Fitting a nanobody to an S4 domain

The surface covered by this nanobody combines a nonpolar patch, a loop with exposed backbone and several acidic side chains. It belongs to the target, an RNA-binding S4 domain-containing protein from Actinomycetota. All structures and binding effects described here are computed, and none has been tested by experiment.

Target sequence: MTSEPVIEVPIHDDAIRLGQLLKLSGVVEDGAEARELIQTGRVSVDGEVETRRAHQVAPGSRVELPGVVLTVVHAGTES

Starting binder: DVQLQASGGGSVQAGGSLRLSCVASQNIDERYSLGWYRQVPGSQRERVALILGNLIRYAGSVEGRFTISRDNAKNSIYLQMNNLKPEDSAVYYCRAMFGTEYWGQGTQVTVSS

Modelled complex:
Amino acid sequence: MTSEPVIEVPIHDDAIRLGQLLKLSGVVEDGAEARELIQTGRVSVDGEVETRRAHQVAPGSRVELPGVVLTVVHAGTES
Amino acid sequence: DVQLQASGGGSVQAGGSLRLSCVASQNIDERYSLGWYRQVPGSQRERVALILGNLIRYAGSVEGRFTISRDNAKNSIYLQMNNLKPEDSAVYYCRAMFGTEYWGQGTQVTVSS
């Protein structure tokens, strides 16, 4: 079983809405595209399908999409 | 900063093919959301194709005709354009995004009937 690429997405706040995370990562262009992707059940957060674009995602969470995995981290966590 | 250099544009008859290339000045790996966009004068730039990791998305008007790809060893992004139509005529731009957007200079594609 081949793992999908895992991409770290830094955020400055304590959490980010799922739809905004997808915009920040460059997966979608706008909120309408984000809502469509999320509401069709293509996105999982920490192993569970999430259909709410306003769901808060915190650093340490794993967000899975077809073809890519996003991990949320604190901005400035680099050495 | 990432600098992007797009090339491969030109003139072609309808039904023809072109392959666009975009070379980055530094290593672009799977963390970057890479895309091709196009713009005709007087219109907004529109996304044609996106690749992030193994996720690929196309604009509906080009699906089945265009293929985006990446070659990390060559720091390059490609757009294979087949069965070209006059409405595909535009300036094409490559984009790389990881927190910040980086854009290439455009390359003109002109499709004549």

Numbering runs sequentially along each chain, without an antibody scheme. At the outset, the binder's first two recognition loops, CDR1 and CDR2, lie against target Pro5, Ile7, Val27 and Val68, while CDR3 meets target Leu24 and Gly26. Binder Arg47, Arg57 and Arg95 face the acidic patch of target Glu29 and Glu33. Each set of swaps is made in the working design, the best binder so far.

R31D/S33P on the binder sends predicted binding far below that of the starting design. Binder Arg31 originally rests on target Ile7, and binder Ser33 hydrogen-bonds to the backbone of target Gly26. Proline cannot donate that bond, and aspartate brings negative charge toward an acidic surface. Either could matter, but the variant has no reliable modelled pose.

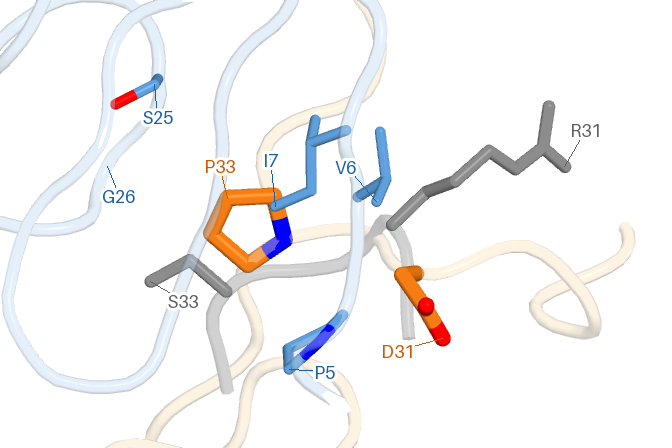
R31D/S33P near target Ile7 and Gly26, with old side chains gray, new ones orange and target residues blue. The close-ups each come from a single predicted structure, whose polar contacts are dashed; a bond that most other predictions lack is treated as absent in the text.

The swaps L52F/R57N register a large drop in predicted affinity. Binder Leu52, which touches target Ile7, becomes bulkier, and binder Arg57 loses the charge that pairs with target Glu33. The new complex cannot be placed with confidence, so crowding and lost attraction are only possibilities.

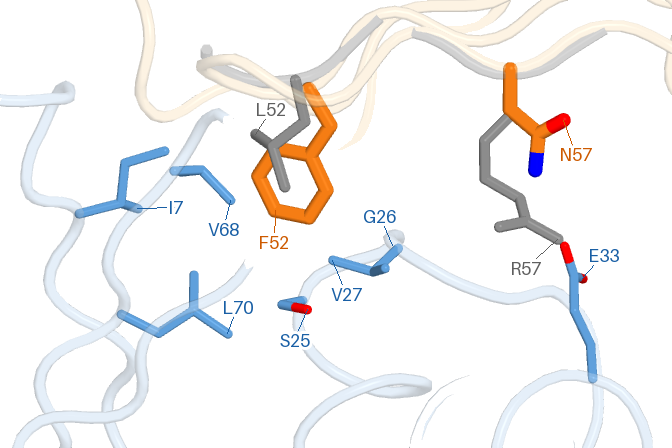
L52F/R57N overlaid on the earlier pose, near target Ile7, Val27 and Glu33.

In terms of binding the target, R31F/N54D/F98Y is expected to make the binder far inferior to the working design. Binder Asn54 hydrogen-bonds to target Glu4, which might repel an aspartate. However, binder Arg31 also loses its charge, binder Phe98 gains a hydroxyl, and no dependable pose emerges to show their effects.

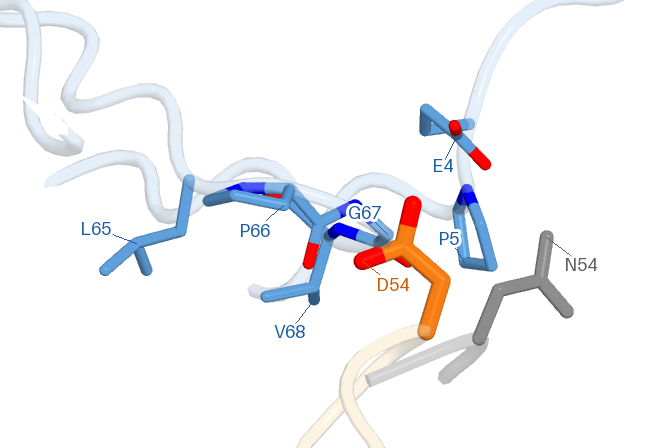
N54D overlaid on the earlier pose, near target Glu4, Pro5 and Gly67.

With E30I/M97K, predicted binding goes up, and this becomes the working design. Binder Ile30 keeps the glutamate's contact with target Pro5 and also reaches target Ile7. Binder Lys97 lies against target Leu24 and Gly26, as methionine did. Both swaps make the binder more positive, which plausibly suits this acidic site, though neither is tested alone.

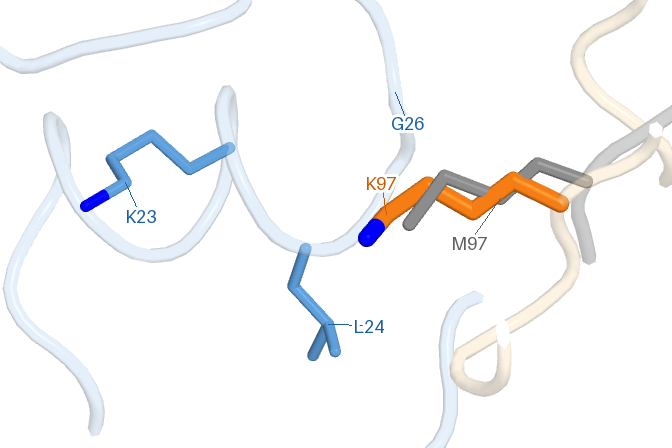
M97K beside target Lys23, Leu24 and Gly26.

S33A/F98H on the binder raises predicted binding, and both swaps are carried forward. Binder Ala33 gives up serine's hydrogen bond but stays against target Gly26. Binder His98 trades phenylalanine's contact with target Pro10 for a hydrogen bond to target Glu78. Meanwhile, binder Arg47, Arg95 and Lys97 gain hydrogen bonds to the backbone of target Val27, Gly26 and Lys23, respectively, suggesting a closer fit around that loop.

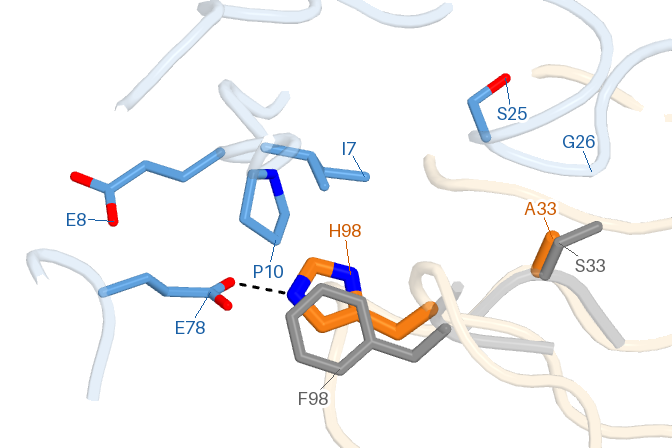
S33A/F98H with target Pro10, Gly26 and Glu78.

The pair I30M/K97H registers a steep fall in predicted affinity. Binder Met30 still meets target Pro5, but binder His97 only grazes the stretch from target Lys23 to Gly26, where lysine both packed and hydrogen-bonded. Binder Arg95 also loses its backbone bond. Histidine may lack the necessary reach, and a new salt bridge from binder Arg57 to target Glu36 does not compensate.

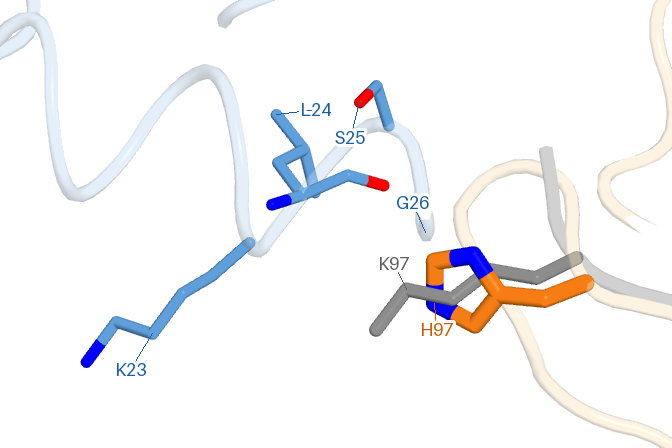
K97H beside target Lys23, Leu24, Ser25 and Gly26.

For binding the target, L34V/L55Y/R57L is predicted to be superior, and it becomes the working design. Binder Tyr55 retains leucine's contacts with target Val27 and Val68 and adds target Pro66, while binder Leu52 now touches target Val27. Replacing binder Arg57 sacrifices a salt bridge to target Glu33 but removes a positive charge near target Arg42. Broader packing and less repulsion may both help. Binder position 34 makes no lasting target contact before or after.

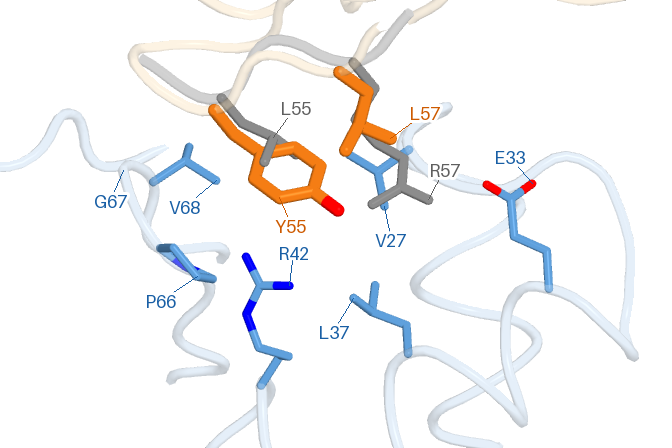
L55Y/R57L with target Val27, Glu33, Arg42, Pro66 and Val68.

With L52D/K97L, predicted binding goes far down. Binder Leu52 sits among target Ile7, Val27 and Val68, where burying a charge should be costly. A leucine side chain also cannot reproduce the bond from binder Lys97 to the backbone of target Lys23. Both explanations rest on the old contacts, since the new pose is uncertain.

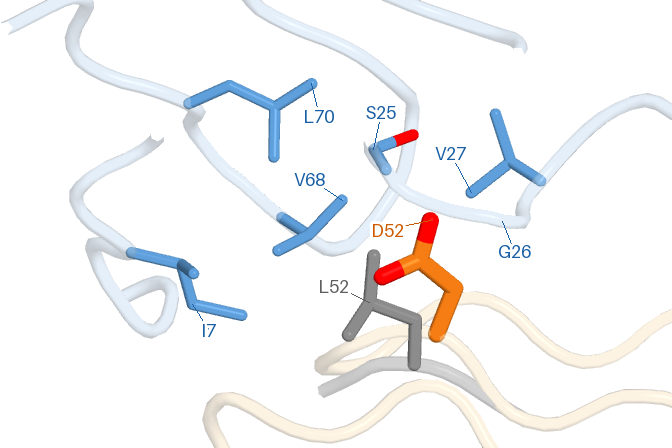
L52D overlaid on the earlier pose, among target Ile7, Val27 and Val68.

V34G/H98F on the binder lowers predicted binding sharply and leaves no trustworthy pose. Phenylalanine cannot keep the hydrogen bond from binder His98 to target Glu78, although earlier designs dock with it. Glycine at binder position 34 may loosen the nanobody's own structure, an effect that target contacts would not reveal.

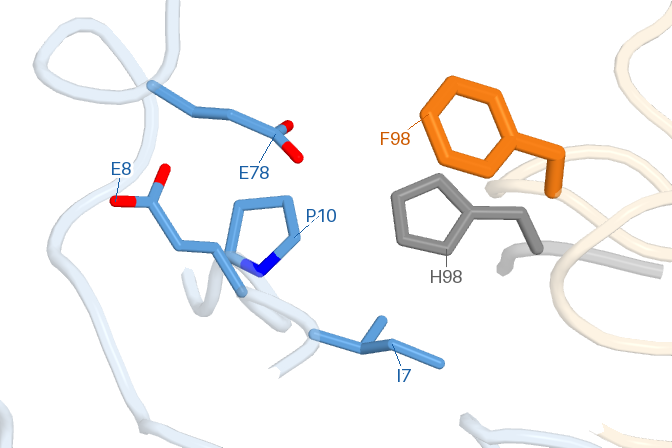
H98F overlaid on the earlier pose, near target Pro10 and Glu78.

The swaps R31F/Y55L/H98Y show a large loss of predicted affinity. In the working design, binder Arg31 and His98 both engage target Glu78, the arginine through a salt bridge, and binder Tyr55 reaches target Pro66. The swaps may weaken both regions at once, but the model settles on no clear arrangement.

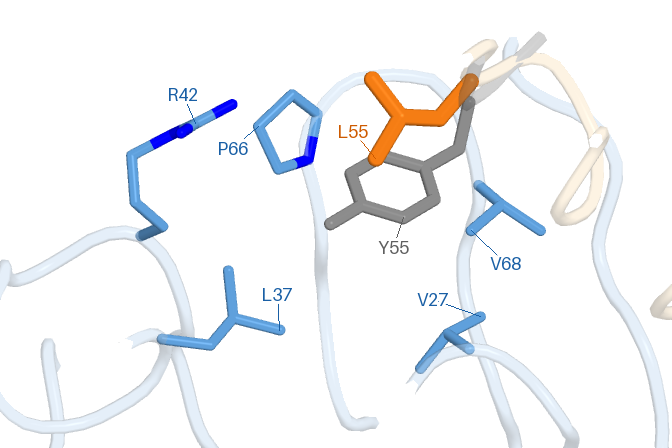
Y55L overlaid on the earlier pose, near target Val27, Pro66 and Val68.

In terms of binding, A33T/Y55F is expected to be inferior to the working design. Binder Thr33 adds a hydrogen bond to the backbone of target Ser25, and binder Phe55 extends its packing to target Leu37 and Leu65. Elsewhere, binder Lys97 and Gly99 lose their bonds to the backbone of target Lys23 and Leu24, and binder Asn54 leaves target Pro5. These losses apparently outweigh the local gains.

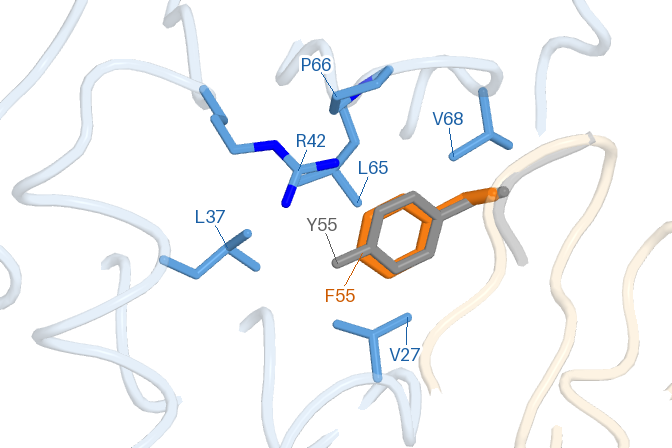
Y55F among target Val27, Leu37, Leu65, Pro66 and Val68.

With R95S/K97F, predicted binding drops steeply, and no convincing pose remains. Binder Arg95 normally pairs with target Glu29 and, like binder Lys97, hydrogen-bonds to the target backbone. Short serine and nonpolar phenylalanine probably cannot stand in for these long, positive side chains.

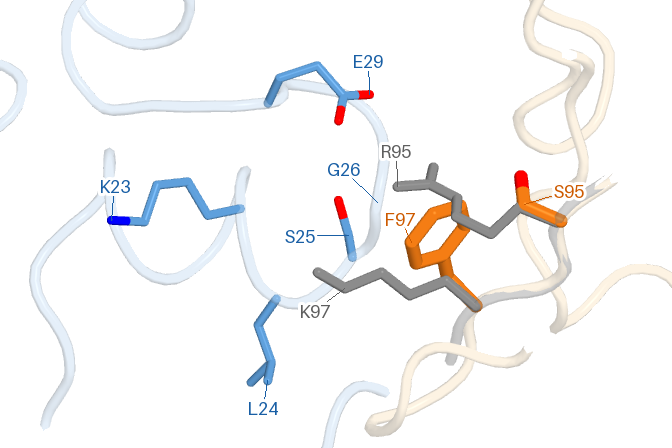
R95S/K97F overlaid on the earlier pose, near target Lys23, Gly26 and Glu29.

I30M/A33T/L50F on the binder puts predicted binding far below the working design. Binder Met30 and Phe50 preserve the contacts with target Pro5 and Val27, binder Thr33 bonds to target Ser25, and binder Tyr55 additionally touches target Gly67. The contacts do not explain this loss.

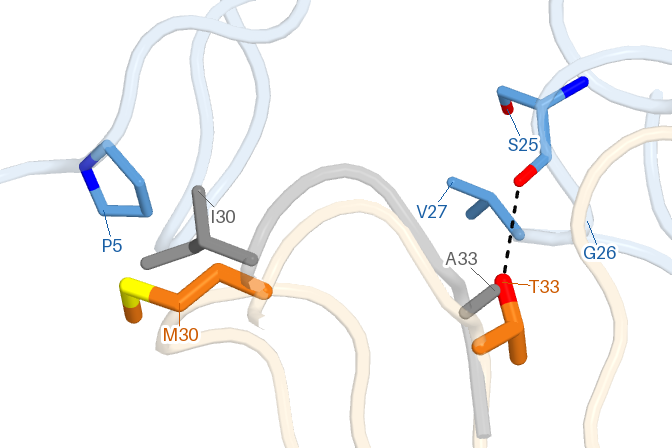
I30M/A33T with target Pro5, Ser25 and Gly26.

The set A33L/L50Q/G99R registers a large decline in predicted affinity. Binder Leu33 still touches target Gly26, and binder Gln50 exchanges packing against target Val27 for a bond to its backbone. Binder Arg99 loses glycine's backbone bond to target Leu24. The links from binder Arg31, Leu52 and Arg95 to target Glu78, Val27 and Gly26 also disappear, suggesting that added bulk unseats the interface.

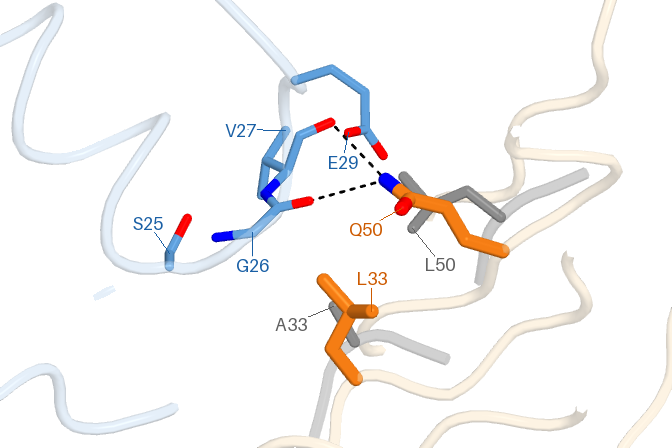
A33L/L50Q with target Ser25, Gly26, Val27 and Glu29.

For binding the target, R31K/L52H is predicted to be far inferior to the working design. Binder Lys31 keeps the positive charge, yet loses the salt bridge to target Glu78 and only brushes target Ile7. Binder His52 touches target Ile7 and Val27 but no longer Val68. Side-chain shape may therefore matter along with charge and polarity.

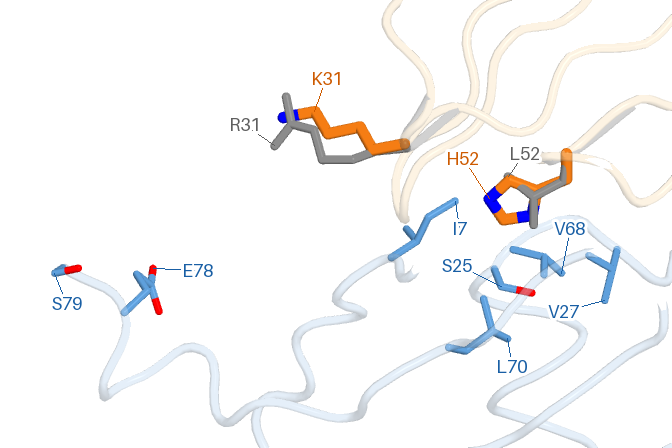
R31K/L52H with target Ile7, Val27, Val68 and Glu78.

With Y55F/L57G, predicted binding goes sharply down. Binder Phe55 loses target Val68, binder Leu52 loses target Val27, and binder Arg31 and His98 release target Glu78. Binder Leu57 hardly touches the target to begin with, so any harm from glycine is likely indirect, perhaps through a more flexible CDR2.

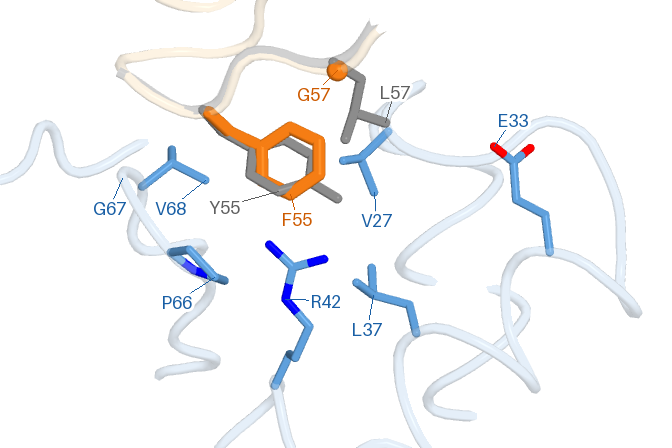
Y55F/L57G with target Val27, Glu33, Pro66 and Val68.

N54L/R95L on the binder greatly reduces predicted binding and leaves the pose unresolved. Binder Asn54 hydrogen-bonds to target Glu4, and binder Arg95 engages target Gly26 and Glu29. Leucine side chains can make none of these polar interactions, a plausible cause of the decline.

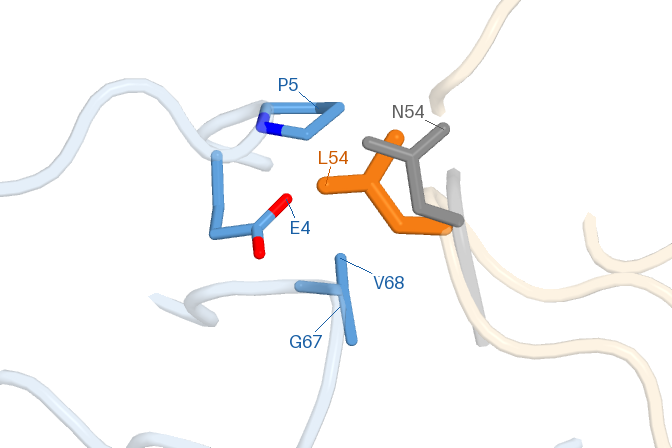
N54L overlaid on the earlier pose, near target Glu4, Pro5 and Gly67.

The swaps A33T/L57Y leave predicted affinity about level, and the working design is retained. Binder Thr33 again bonds to target Ser25, binder Tyr57 finds no stable contact, and binder Arg47 loses its salt bridge to target Glu29. Threonine thus seems tolerable here, which suggests that its partner swaps contribute to the earlier losses.

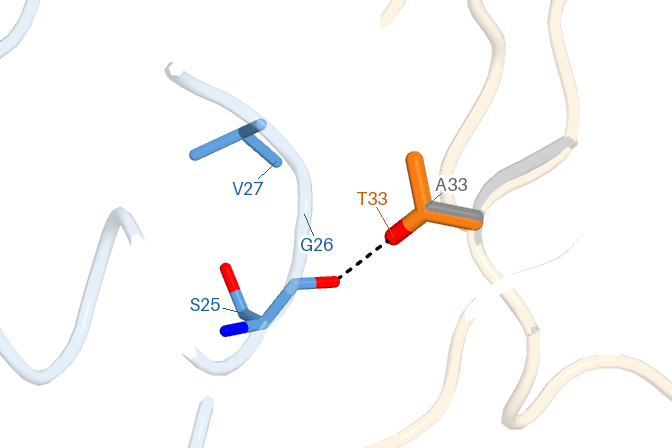
A33T beside target Ser25, Gly26 and Val27.

In terms of binding the target, N54S/K97R is expected to make the binder far inferior to the working design. Binder Ser54 keeps the backbone bond to target Gly67 but loses target Glu4 and Pro5. Binder Arg97 keeps the bond to target Lys23 but no longer rests on target Leu24. Each seemingly conservative swap preserves only part of the original residue's role.

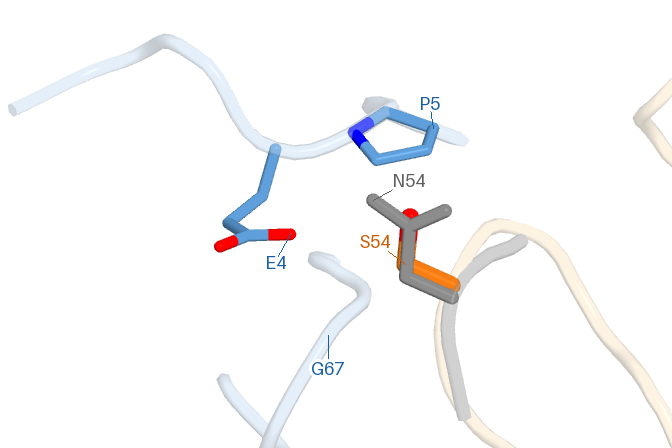
N54S beside target Glu4, Pro5 and Gly67.

The best design overall carries E30I/S33A/L34V/L55Y/R57L/M97K/F98H. Its interface is modelled with confidence, and its predicted binding is far better than that of the starting design.

Final binder: DVQLQASGGGSVQAGGSLRLSCVASQNIDIRYAVGWYRQVPGSQRERVALILGNYILYAGSVEGRFTISRDNAKNSIYLQMNNLKPEDSAVYYCRAKHGTEYWGQGTQVTVSS

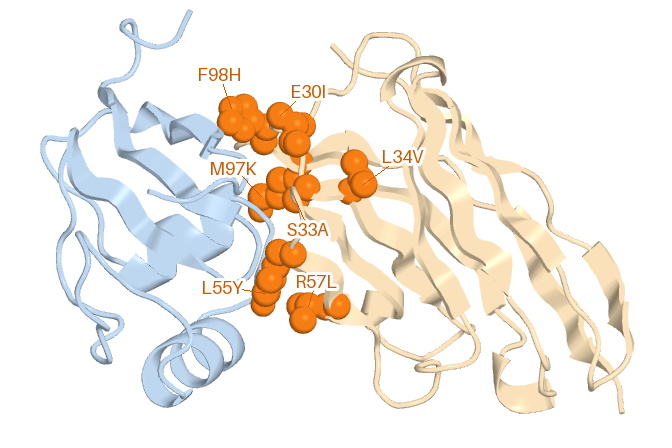
The final complex, with the target pale blue, the binder pale orange and side chains that differ from the start as orange spheres.

The predictions favor a binder that covers the target's nonpolar patch with closely fitting side chains: Ile30 on target Pro5, Leu50 and Leu52 around target Val27, and Tyr55 across target Pro66 and Val68. Along the target backbone from Lys23 to Val27, they favor a small residue at binder position 33 and hydrogen bonds from binder Arg47, Arg95, Lys97 and Gly99. The acidic groups call for positive or hydrogen-bonding partners: binder Tyr37, Arg47 and Arg95 for target Glu29, binder Arg47 for target Glu33, binder Arg31 and His98 for target Glu78, and binder Asn54 for target Glu4. Binder position 57, near target Arg42, can do without its positive charge.

Because the swaps come in groups, these individual preferences remain inferences. The predictions disfavor designs that add acidic residues to the interface, replace binder Leu52, Asn54 or Arg95, exchange binder Lys97 even for arginine, or put glycine at binder positions 34 or 57. They favor added contacts chiefly when the existing hydrogen bonds to the target backbone survive.